A minibinder against a peptide chain release factor 3 domain

The target is a peptide chain release factor 3 C-terminal domain-containing protein from Pseudomonadota, possibly just one domain of it: MFFEGIPNFAPELFRRVRARDPLKSKQLEKGIRELSEEGATQAFMPLSGNGTVVGAVGALQFDLVAYRLQEEYRADCLYDQSSVHTARWVICDDETKLAEFRAKNLDQLALDAGGFLTFLATSRANLELTQERWPEVQFSSTREHGAKA

The starting design is a 66-residue minibinder: NPASEEVRYRYYKARRKNRRALRILKERYLKRNPDDEDAEEFLEEMEKEFERILAQMERALLRRAA

Here is the predicted structure of the unmutated complex.
């Protein structure tokens, strides 16, 4: 009964999330991580910036996550607008090229909750241009082939 | 096997928590919108989205059992 190889799909909607009470930030972080391990949400931690980005398949999922963060972790959250349009897992067998990619694209790179590297594109055009600039890097819609940090 | 049973138990536990959350959100919607003629359609859309969330959870939890 194991679903080996069923991929994690890139989210359709993205929001930034933060604790309403800054003193609850650690509880919020724990809640986001654990809910992501359940698949109740997807979380992305940007390499260069503060604040977690959460992904969802629809608007309801954000509401479900917010309710559970309060009920199970006592951490009210606030959602802010995110410029992220889509996410892709980064795959690159050439370690030198991957290091160059990380250095030059730091502002758009994040780790998912499992520690896998993702590119957070701001638009389709942004994604396509990045793919053209980095032909040795594969951008996957599923985590199964993603690079670990 | 026992590892697979533990993962399945964790899945059902997480699913139950999400289902409870959905029930509360539906109740809040109805309380806030007592005269909404489209309430049934909105609740159906919530259920459809919830099924997509459950599929995501199955992939996350059952995949880890490997």
């Amino acid at each position: 009964m194991f679903f080996e190889g069923i991929p994690n799909f890139a989210p359709e909607l993205f929001r930034r999330v933060r604790a309403r009470d800054p003193l609850k930030s650690k509880q919020l972080e724990k809640g986001i991580r654990e809910l992501s391990e359940e698949g109740a949400t997807q979380a992305f931690m940007p390499l260069s910036g503060n604040g977690t980005v959460v992904g969802a398949v629809g608007a309801l999922q954000f509401d479900l996550v917010a309710y559970r963060l309060q009920e199970e972790y006592r951490a009210d959250c606030l959602y802010d607008q995110s410029s992220v349009h889509t996410a892709r897992w980064v795959i690159c067998d050439d370690e030198t090229k991957l290091a160059e990619f990380r250095a030059k694209n730091l502002d758009q790179l994040a780790l998912d909750a499992g520690g896998f590297l993702t590119f957070l594109a701001t638009s389709r055009a942004n994604l396509e241009l990045t793919q053209e600039r980095w032909p040795e890097v594969q951008f996957s819609s599923t985590r199964e082939h993603g690079a670990k940090a | 096997n026992p590892a697979s049973e533990e993962v399945r138990y964790r899945y059902y536990k997480a699913r139950r928590k999400n289902r409870r959350a959905l029930r509360i959100l539906k109740e809040r919607y109805l309380k806030r919108n007592p005269d909404d003629e489209d309430a049934e359609e909105f609740l159906e859309e919530m259920e459809k989205e919830f099924e997509r969330i459950l599929a995501q959870m199955e992939r996350a939890l059952l995949r880890r059992a490997a």

The site centres on a target helix that begins at Ala59 and presents Leu60, Gln61, Leu64, Tyr67 and Arg68. Around it lie target Val57 and Gly58, the stretch from Glu37 to Gln42, and a rim near Pro7. The binder lays two helices across this surface. Every structure and binding effect described here is computed rather than measured. Each trial makes one or more swaps in the parent, meaning the best binder so far.

Trial 1 is Leu25Tyr + Arg28Asn + Arg52His. Leu25 rests on target Asp63 and Leu64, and Arg28 on target Tyr67, while Arg52 meets target Glu12 and Val57. With these swaps, the predicted interaction is undermined. The binder shifts, Tyr25 and Asn28 both engage target Tyr67, and His52 has no lasting partner. The bulkier tyrosine may displace the helix, but no single swap can be blamed.

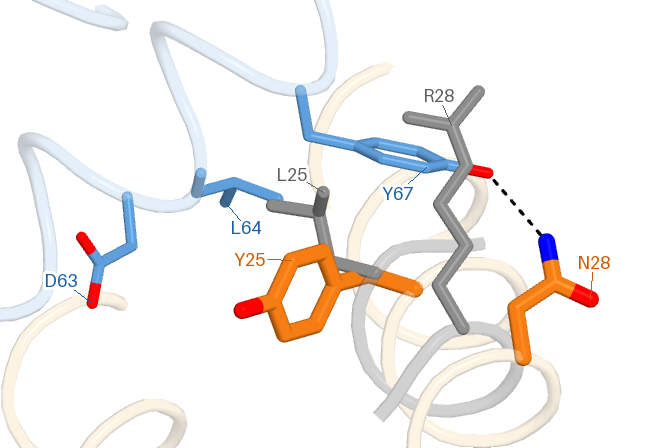
Leu25Tyr and Arg28Asn beside target Asp63, Leu64 and Tyr67, with the old binder laid onto the new pose, old side chains gray, new ones orange and target residues blue. In every panel, a dashed line is a polar contact in that particular model; only those that persist from model to model count as bonds in the text.

Trial 2 is Glu49Ser. Glu49 lies against target Gly58 and Leu60 and hydrogen-bonds to the backbone of target Ala59, Leu60 and Gln61. The swap is predicted to make the design bind far worse. Ser49 only grazes target Val57 and Gly58. The first turn of a helix exposes backbone NH groups that suit a carboxylate, so glutamate probably caps the target helix in a way that short, neutral serine cannot.

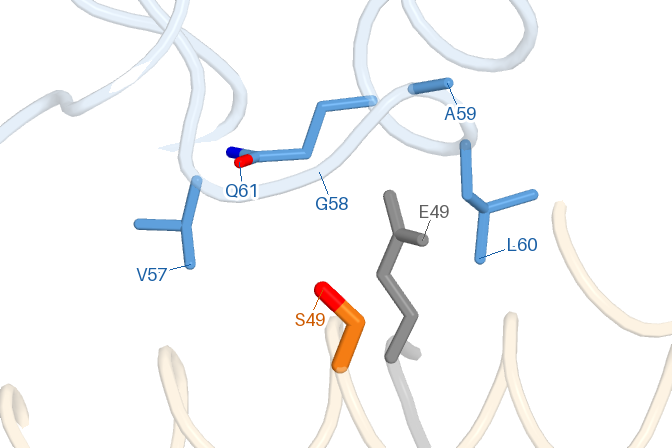
Glu49Ser beside target Val57 through Gln61.

Trial 3 is Arg52Met. On the binder's second helix, Arg52 forms a salt bridge with target Glu12, leans on target Val57 and hydrogen-bonds to its backbone. The swap leaves the modelled hold on the target tighter, and this variant becomes the parent. Met52 keeps only the packing against target Val57. Exposed polar contacts compete with water, so a nonpolar partner for the valine may be worth more.

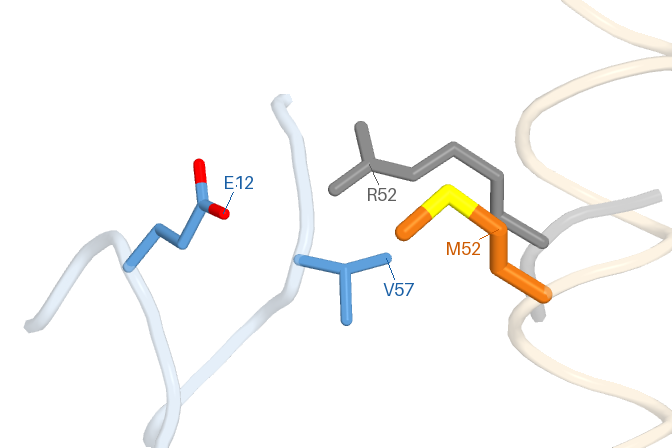
Arg52Met with target Glu12 and Val57.

Trial 4 is Ala21Glu + Glu49Trp + Arg59Ile. Ala21 touches target Tyr67 and Arg68, Glu49 bonds to the start of the target helix, and Arg59 lies on target Ile6 and Pro7. The variant is expected to bind far more weakly than the parent. No reliable bound arrangement emerges. Losing the glutamate could be enough, though the other swaps may contribute.

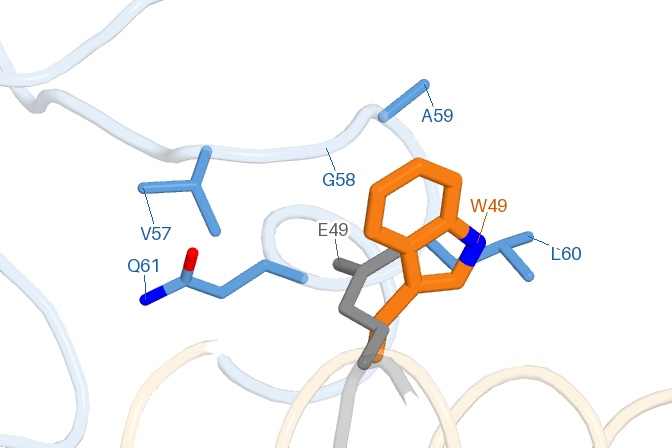
Glu49Trp beside target Val57 through Gln61.

Trial 5 is Ala21Asn + Leu22Val + Phe50Leu. Ala21 sits against target Tyr67 and Arg68, Leu22 against target Leu60, and Phe50 against target Leu64. In predicted binding, the result is a large loss relative to the parent. The binder cannot be placed with confidence. Shrinking two hydrophobic side chains while adding a polar one plausibly spoils the fit around the target's leucines.

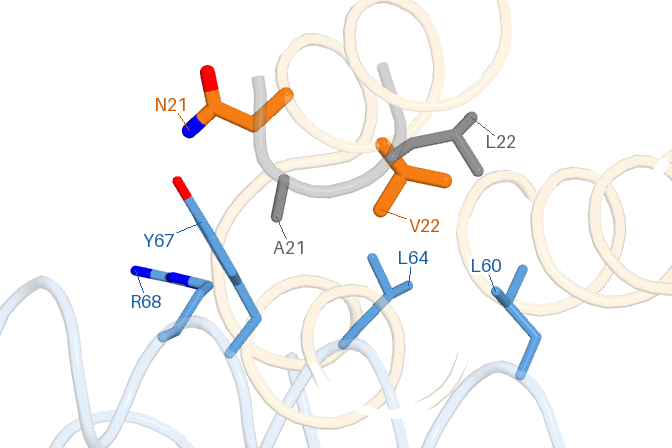
Ala21Asn and Leu22Val, laid onto the parent's pose, with target Leu60, Leu64, Tyr67 and Arg68.

Trial 6 is Lys17His + Ala21Trp + Met46Val. Lys17 forms a salt bridge with target Glu72, Ala21 meets target Tyr67 and Arg68, and Met46 covers target Leu60. These swaps severely undermine the computed interaction. The placement is too uncertain to read contacts from. Tryptophan may not fit where alanine does, but its effect cannot be separated from the others.

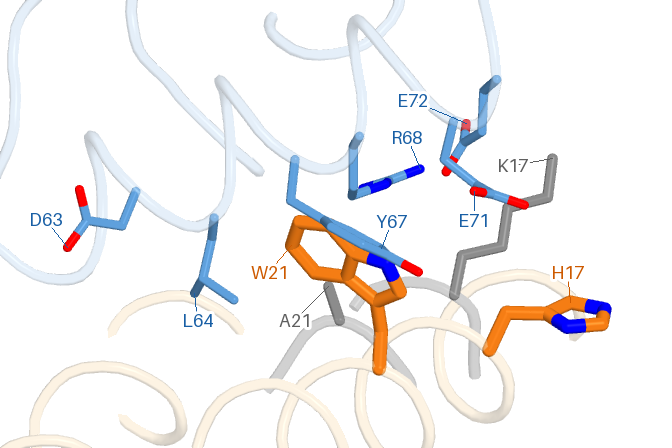
Ala21Trp and Lys17His, laid onto the parent's pose, near target Tyr67, Arg68 and Glu72.

Trial 7 is Lys48Ala, at a second-helix position with no persistent target contact. The swap is predicted to make the design bind about as before, and it is not kept. Ala48 is equally uninvolved, presumably because this position faces solvent.

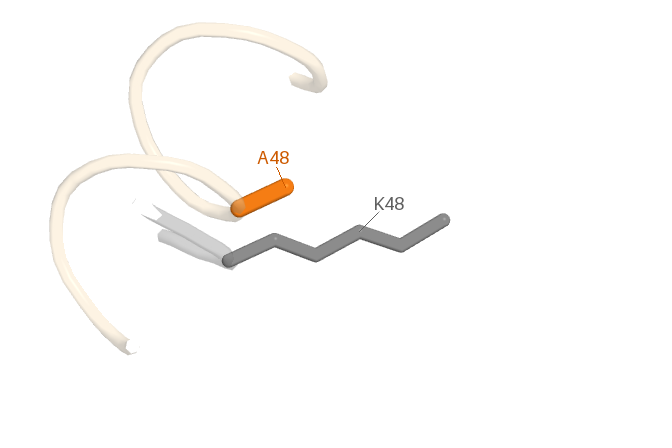
Lys48Ala, with no target residue near enough to draw.

Trial 8 is Glu49Ser again, now alongside binder Met52. In this parent, Glu49 hydrogen-bonds to the backbone of target Gly58, Leu60 and Gln61. The swap leaves the predicted hold far looser. Ser49 disengages, the binder moves, and Met52 comes off target Val57, suggesting that the glutamate also positions its neighbours.

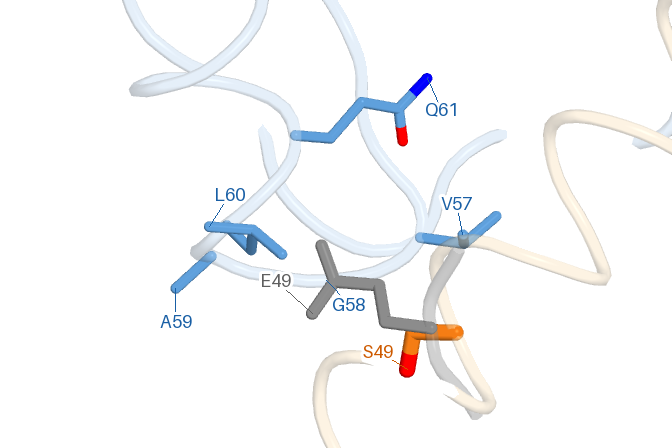
Glu49Ser in the Met52 design, beside target Val57 through Gln61.

Trial 9 is Arg28Trp + Arg59Tyr + Leu61Tyr. Arg28 touches target Tyr67, Arg59 target Ile6 and Pro7, and Leu61 target Glu38. The variant is expected to bind on par with the parent, which stays. Trp28 still meets target Tyr67, Tyr59 hydrogen-bonds to target Glu144, and Tyr61 finds no stable partner. These outer positions may be tolerant, or gains and losses may cancel.

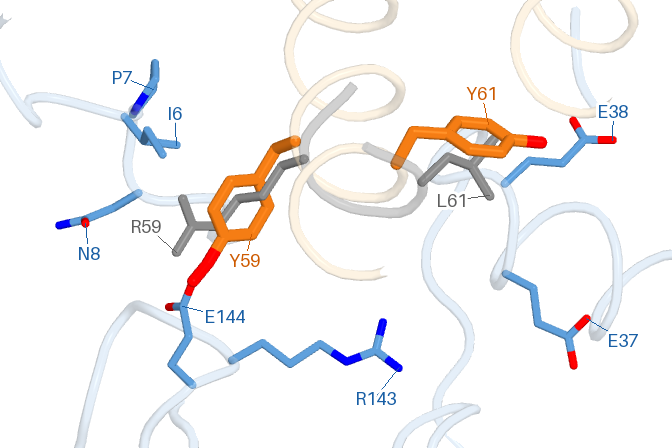
Arg59Tyr and Leu61Tyr with target Ile6, Pro7, Glu38 and Glu144.

Trial 10 is Ile24Phe + Leu25Gly + Arg28Glu, all on the binder's first helix. Ile24 and Arg28 lie against target Tyr67, and Leu25 against target Asp63 and Leu64. The computed result is a large loss of binding. No trustworthy complex is obtained. Glycine removes packing surface and tends to destabilize helices, making it a reasonable but unproven suspect.

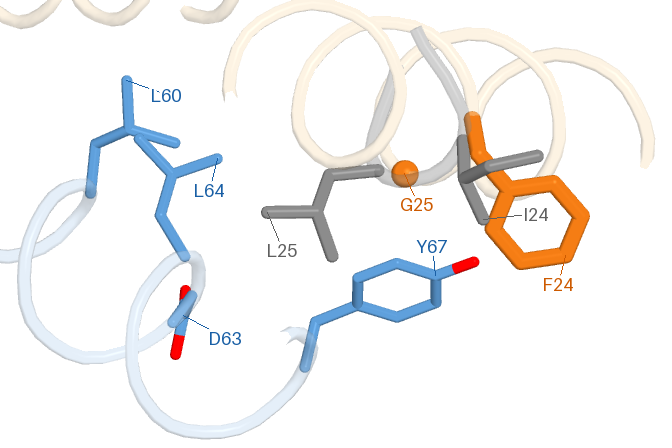
Leu25Gly and Ile24Phe, laid onto the parent's pose, with target Leu60, Asp63, Leu64 and Tyr67.

Trial 11 is Glu49Met. Besides its backbone hydrogen bonds, Glu49 presses against target Val57, Gly58 and Leu60. The swap greatly undermines the predicted interaction. The binder shifts, Met49 touches only target Val57, and binder Leu22 leaves target Leu60. Methionine has the reach but no carboxylate, so length alone appears insufficient.

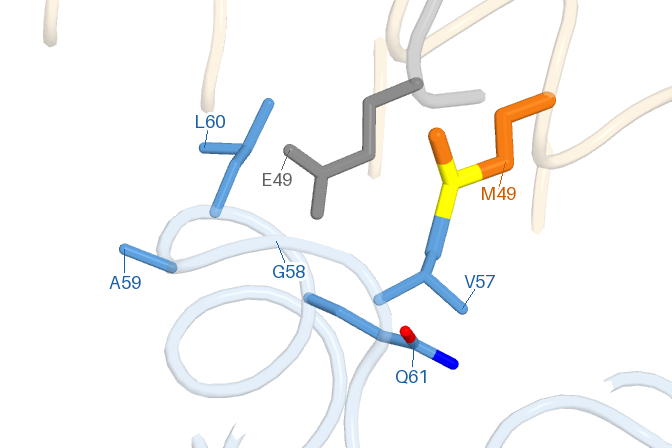
Glu49Met beside target Val57 through Gln61.

Trial 12 is Arg59Lys. Late in the binder's second helix, Arg59 rests on target Ile6 and Pro7. The swap is predicted to make the design bind worse. Lys59 keeps both partners and adds hydrogen bonds to their backbone, while target Arg68 trades packing with binder Ala21 for binder Asn18. These contacts do not explain the loss.

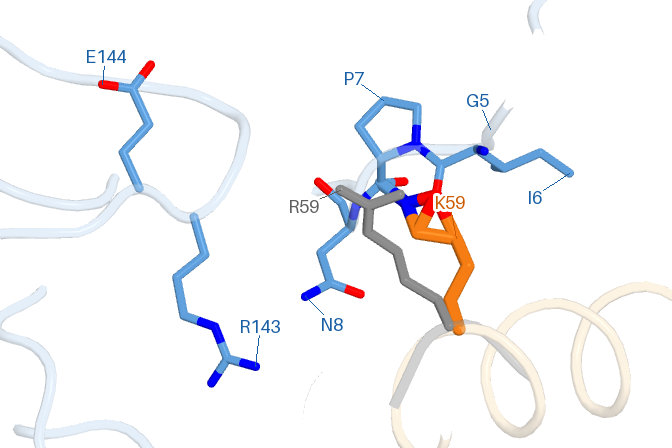
Arg59Lys near target Ile6, Pro7 and Asn8.

Trial 13 is Gln56Tyr, replacing a hydrogen-bond partner of target Gln61. The swap leaves the modelled hold looser than the parent's. Tyr56 bonds instead to target Gln42 and the backbone of target Phe9, and leans on target Val57. Binder Glu49 loses that valine and rearranges its backbone bonds. Abandoning target Gln61 or disturbing the cap may outweigh the new contacts.

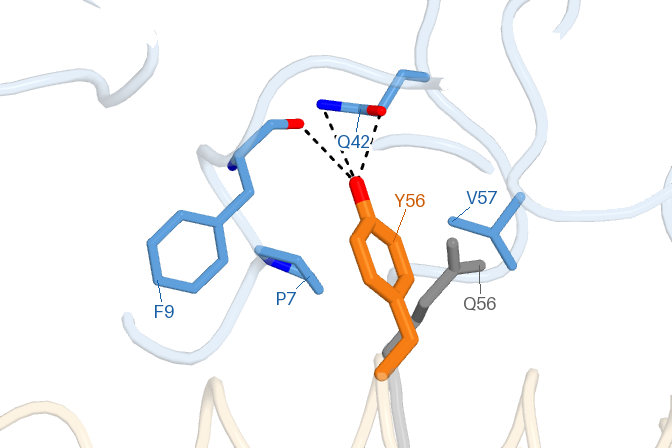
Gln56Tyr with target Pro7, Phe9, Gln42 and Val57, the old binder laid onto the new pose.

Trial 14 is Lys17Tyr. On the binder's first helix, Lys17 pairs with target Glu72 while lying near the like-charged target Arg68. The variant is expected to bind much more weakly than the parent. It has no dependable docked position. The salt bridge may matter more than the nearby repulsion, or the ring may simply fit poorly.

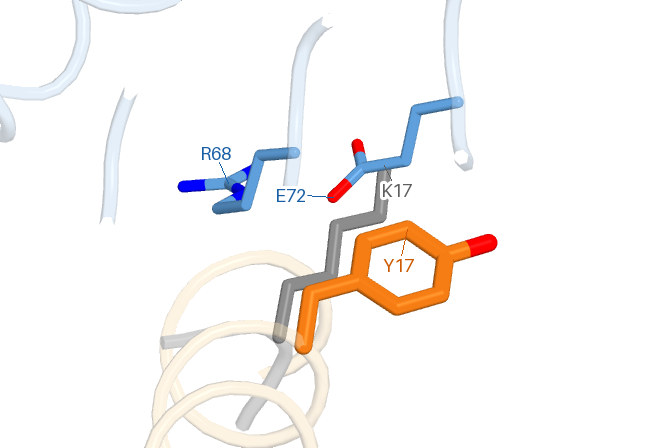
Lys17Tyr with target Arg68 and Glu72.

Trial 15 is Glu49Tyr, replacing the side chain that bonds to the backbone of target Gly58, Leu60 and Gln61. The predicted result is a large loss of binding relative to the parent. Tyr49 lies on target Phe9 and Val57, and the displaced binder brings its Val7 and Tyr11 onto target Phe3. The new packing apparently cannot replace the cap.

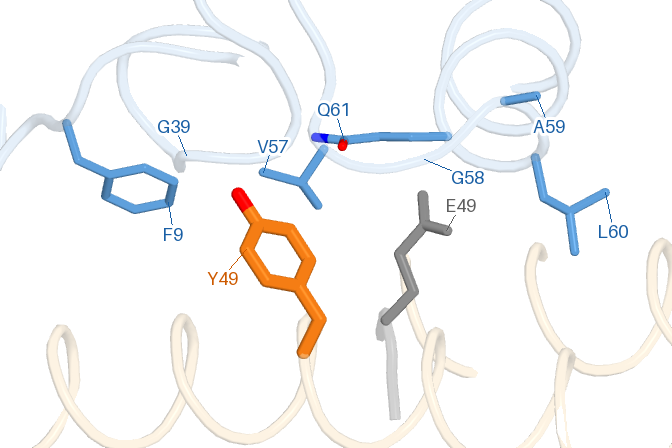
Glu49Tyr with target Phe9, Gly39 and Val57 through Gln61.

Trial 16 is Lys17Arg + Gln56Met + Leu61Tyr. Lys17 pairs with target Glu72, Gln56 bonds to target Gln61, and Leu61 touches target Glu38. Together the swaps undermine the computed interaction. Arg17 preserves the salt bridge, Met56 rests on target Gln42, and Tyr61 makes no lasting contact. Losing the bond to target Gln61 would fit trial 13, though it is not isolated here.

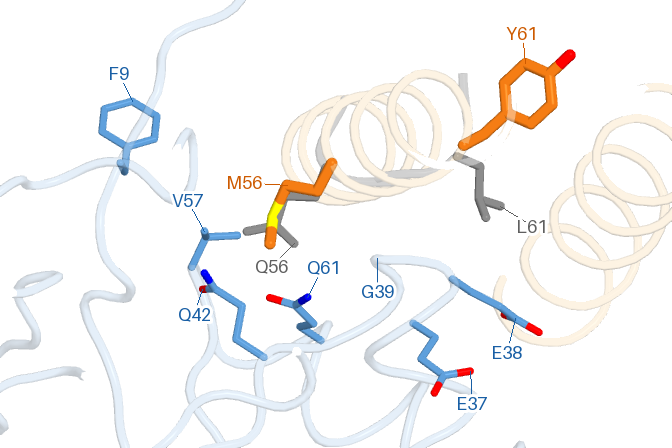
Gln56Met and Leu61Tyr with target Glu38, Gln42 and Gln61.

Trial 17 is Arg59Leu, at the contact with target Ile6 and Pro7. The swap is predicted to make no real difference to binding, and the parent stays. Leu59 settles against target Ile6 and Asn8, which suggests that this rim position does not need a positive charge.

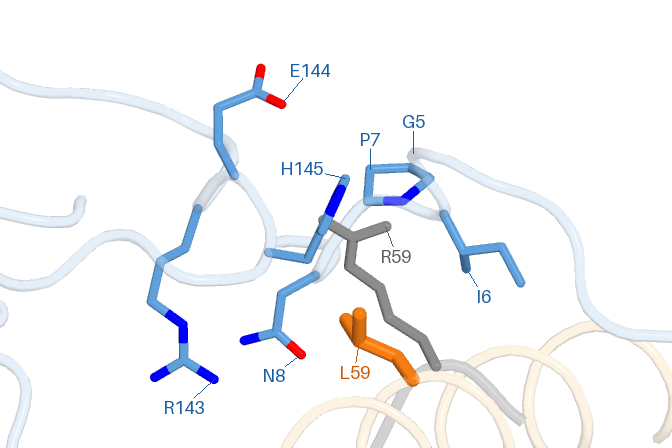
Arg59Leu near target Ile6, Pro7 and Asn8.

Trial 18 is Asn1Ser + Asn18Met + Arg59Gln. Asn1 has no regular target partner, Asn18 hydrogen-bonds to target Arg68, and Arg59 lies on target Ile6 and Pro7. The swaps leave the predicted hold tighter, and all three pass into the new parent. Met18 nestles against target Ala40, Leu64 and Arg68, while Ser1 stays free and Gln59 only brushes target Pro7 and Asn8. Added hydrophobic packing by Met18 is a plausible reason, but no variant tests it alone.

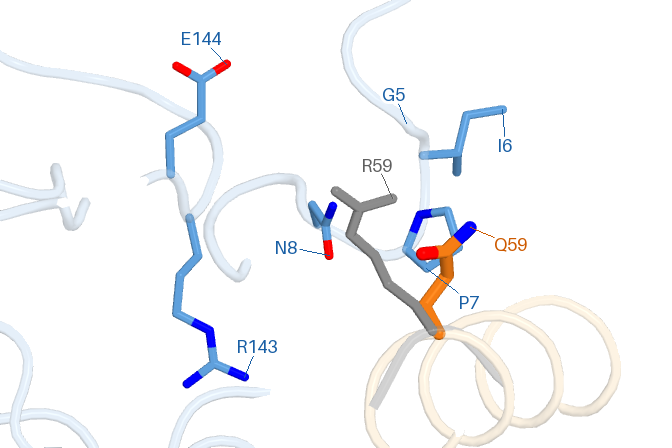
Arg59Gln near target Ile6, Pro7 and Asn8.

Trial 19 is Met57Arg. On the binder's second helix, Met57 covers target Glu38, Gly39 and Ala40. The variant is expected to bind far more weakly than the parent. Arg57 reaches for the backbone of target Ser36 and Glu37, the binder shifts, and its Leu22 leaves target Leu60. Despite the acidic residues nearby, this spot seems to suit a nonpolar side chain.

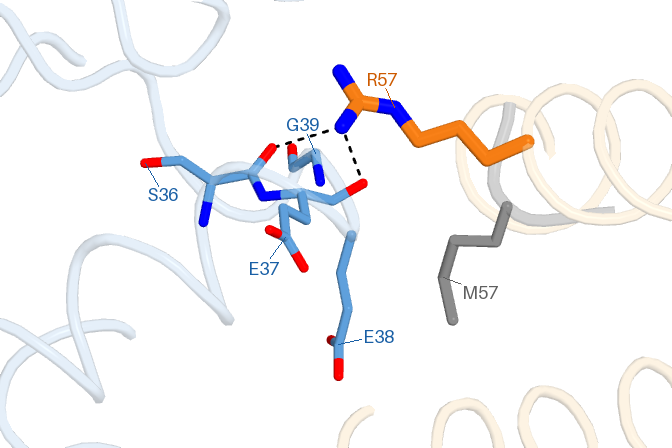
Met57Arg with target Ser36 through Gly39, the old binder laid onto the new pose.

The best design overall comes from trial 18, carries Asn1Ser + Asn18Met + Arg52Met + Arg59Gln, and is predicted to bind better than the start, with a confidently modelled interface: SPASEEVRYRYYKARRKMRRALRILKERYLKRNPDDEDAEEFLEEMEKEFEMILAQMEQALLRRAA

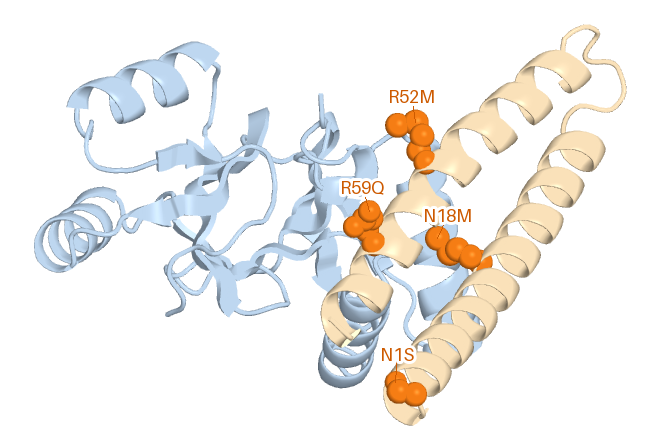
The final complex, with the target pale blue, the binder pale orange and side chains that differ from the start as orange spheres.

Against this target, the predictions most consistently favor glutamate at binder position 49, facing the backbone at the start of the target helix. Serine, methionine and tyrosine each cost a great deal there. They also favor binder Met52 on target Val57, binder Met57 over target Glu38 to Ala40, binder Lys17 paired with target Glu72, and binder Gln56 bonded to target Gln61. Tyrosine at 17 or 56 and arginine at 57 are best avoided.

With support only from combined swaps, the predictions favor a nonpolar binder face over target Leu60, Leu64 and Tyr67, built from binder Met18, a small Ala21, Leu22, Ile24, Leu25, Met46 and Phe50. Binder position 48 accepts alanine, and 59 accepts several uncharged side chains, though lysine is disfavored. New contacts that come at the price of the helix cap or the binder's placement do not improve predicted binding.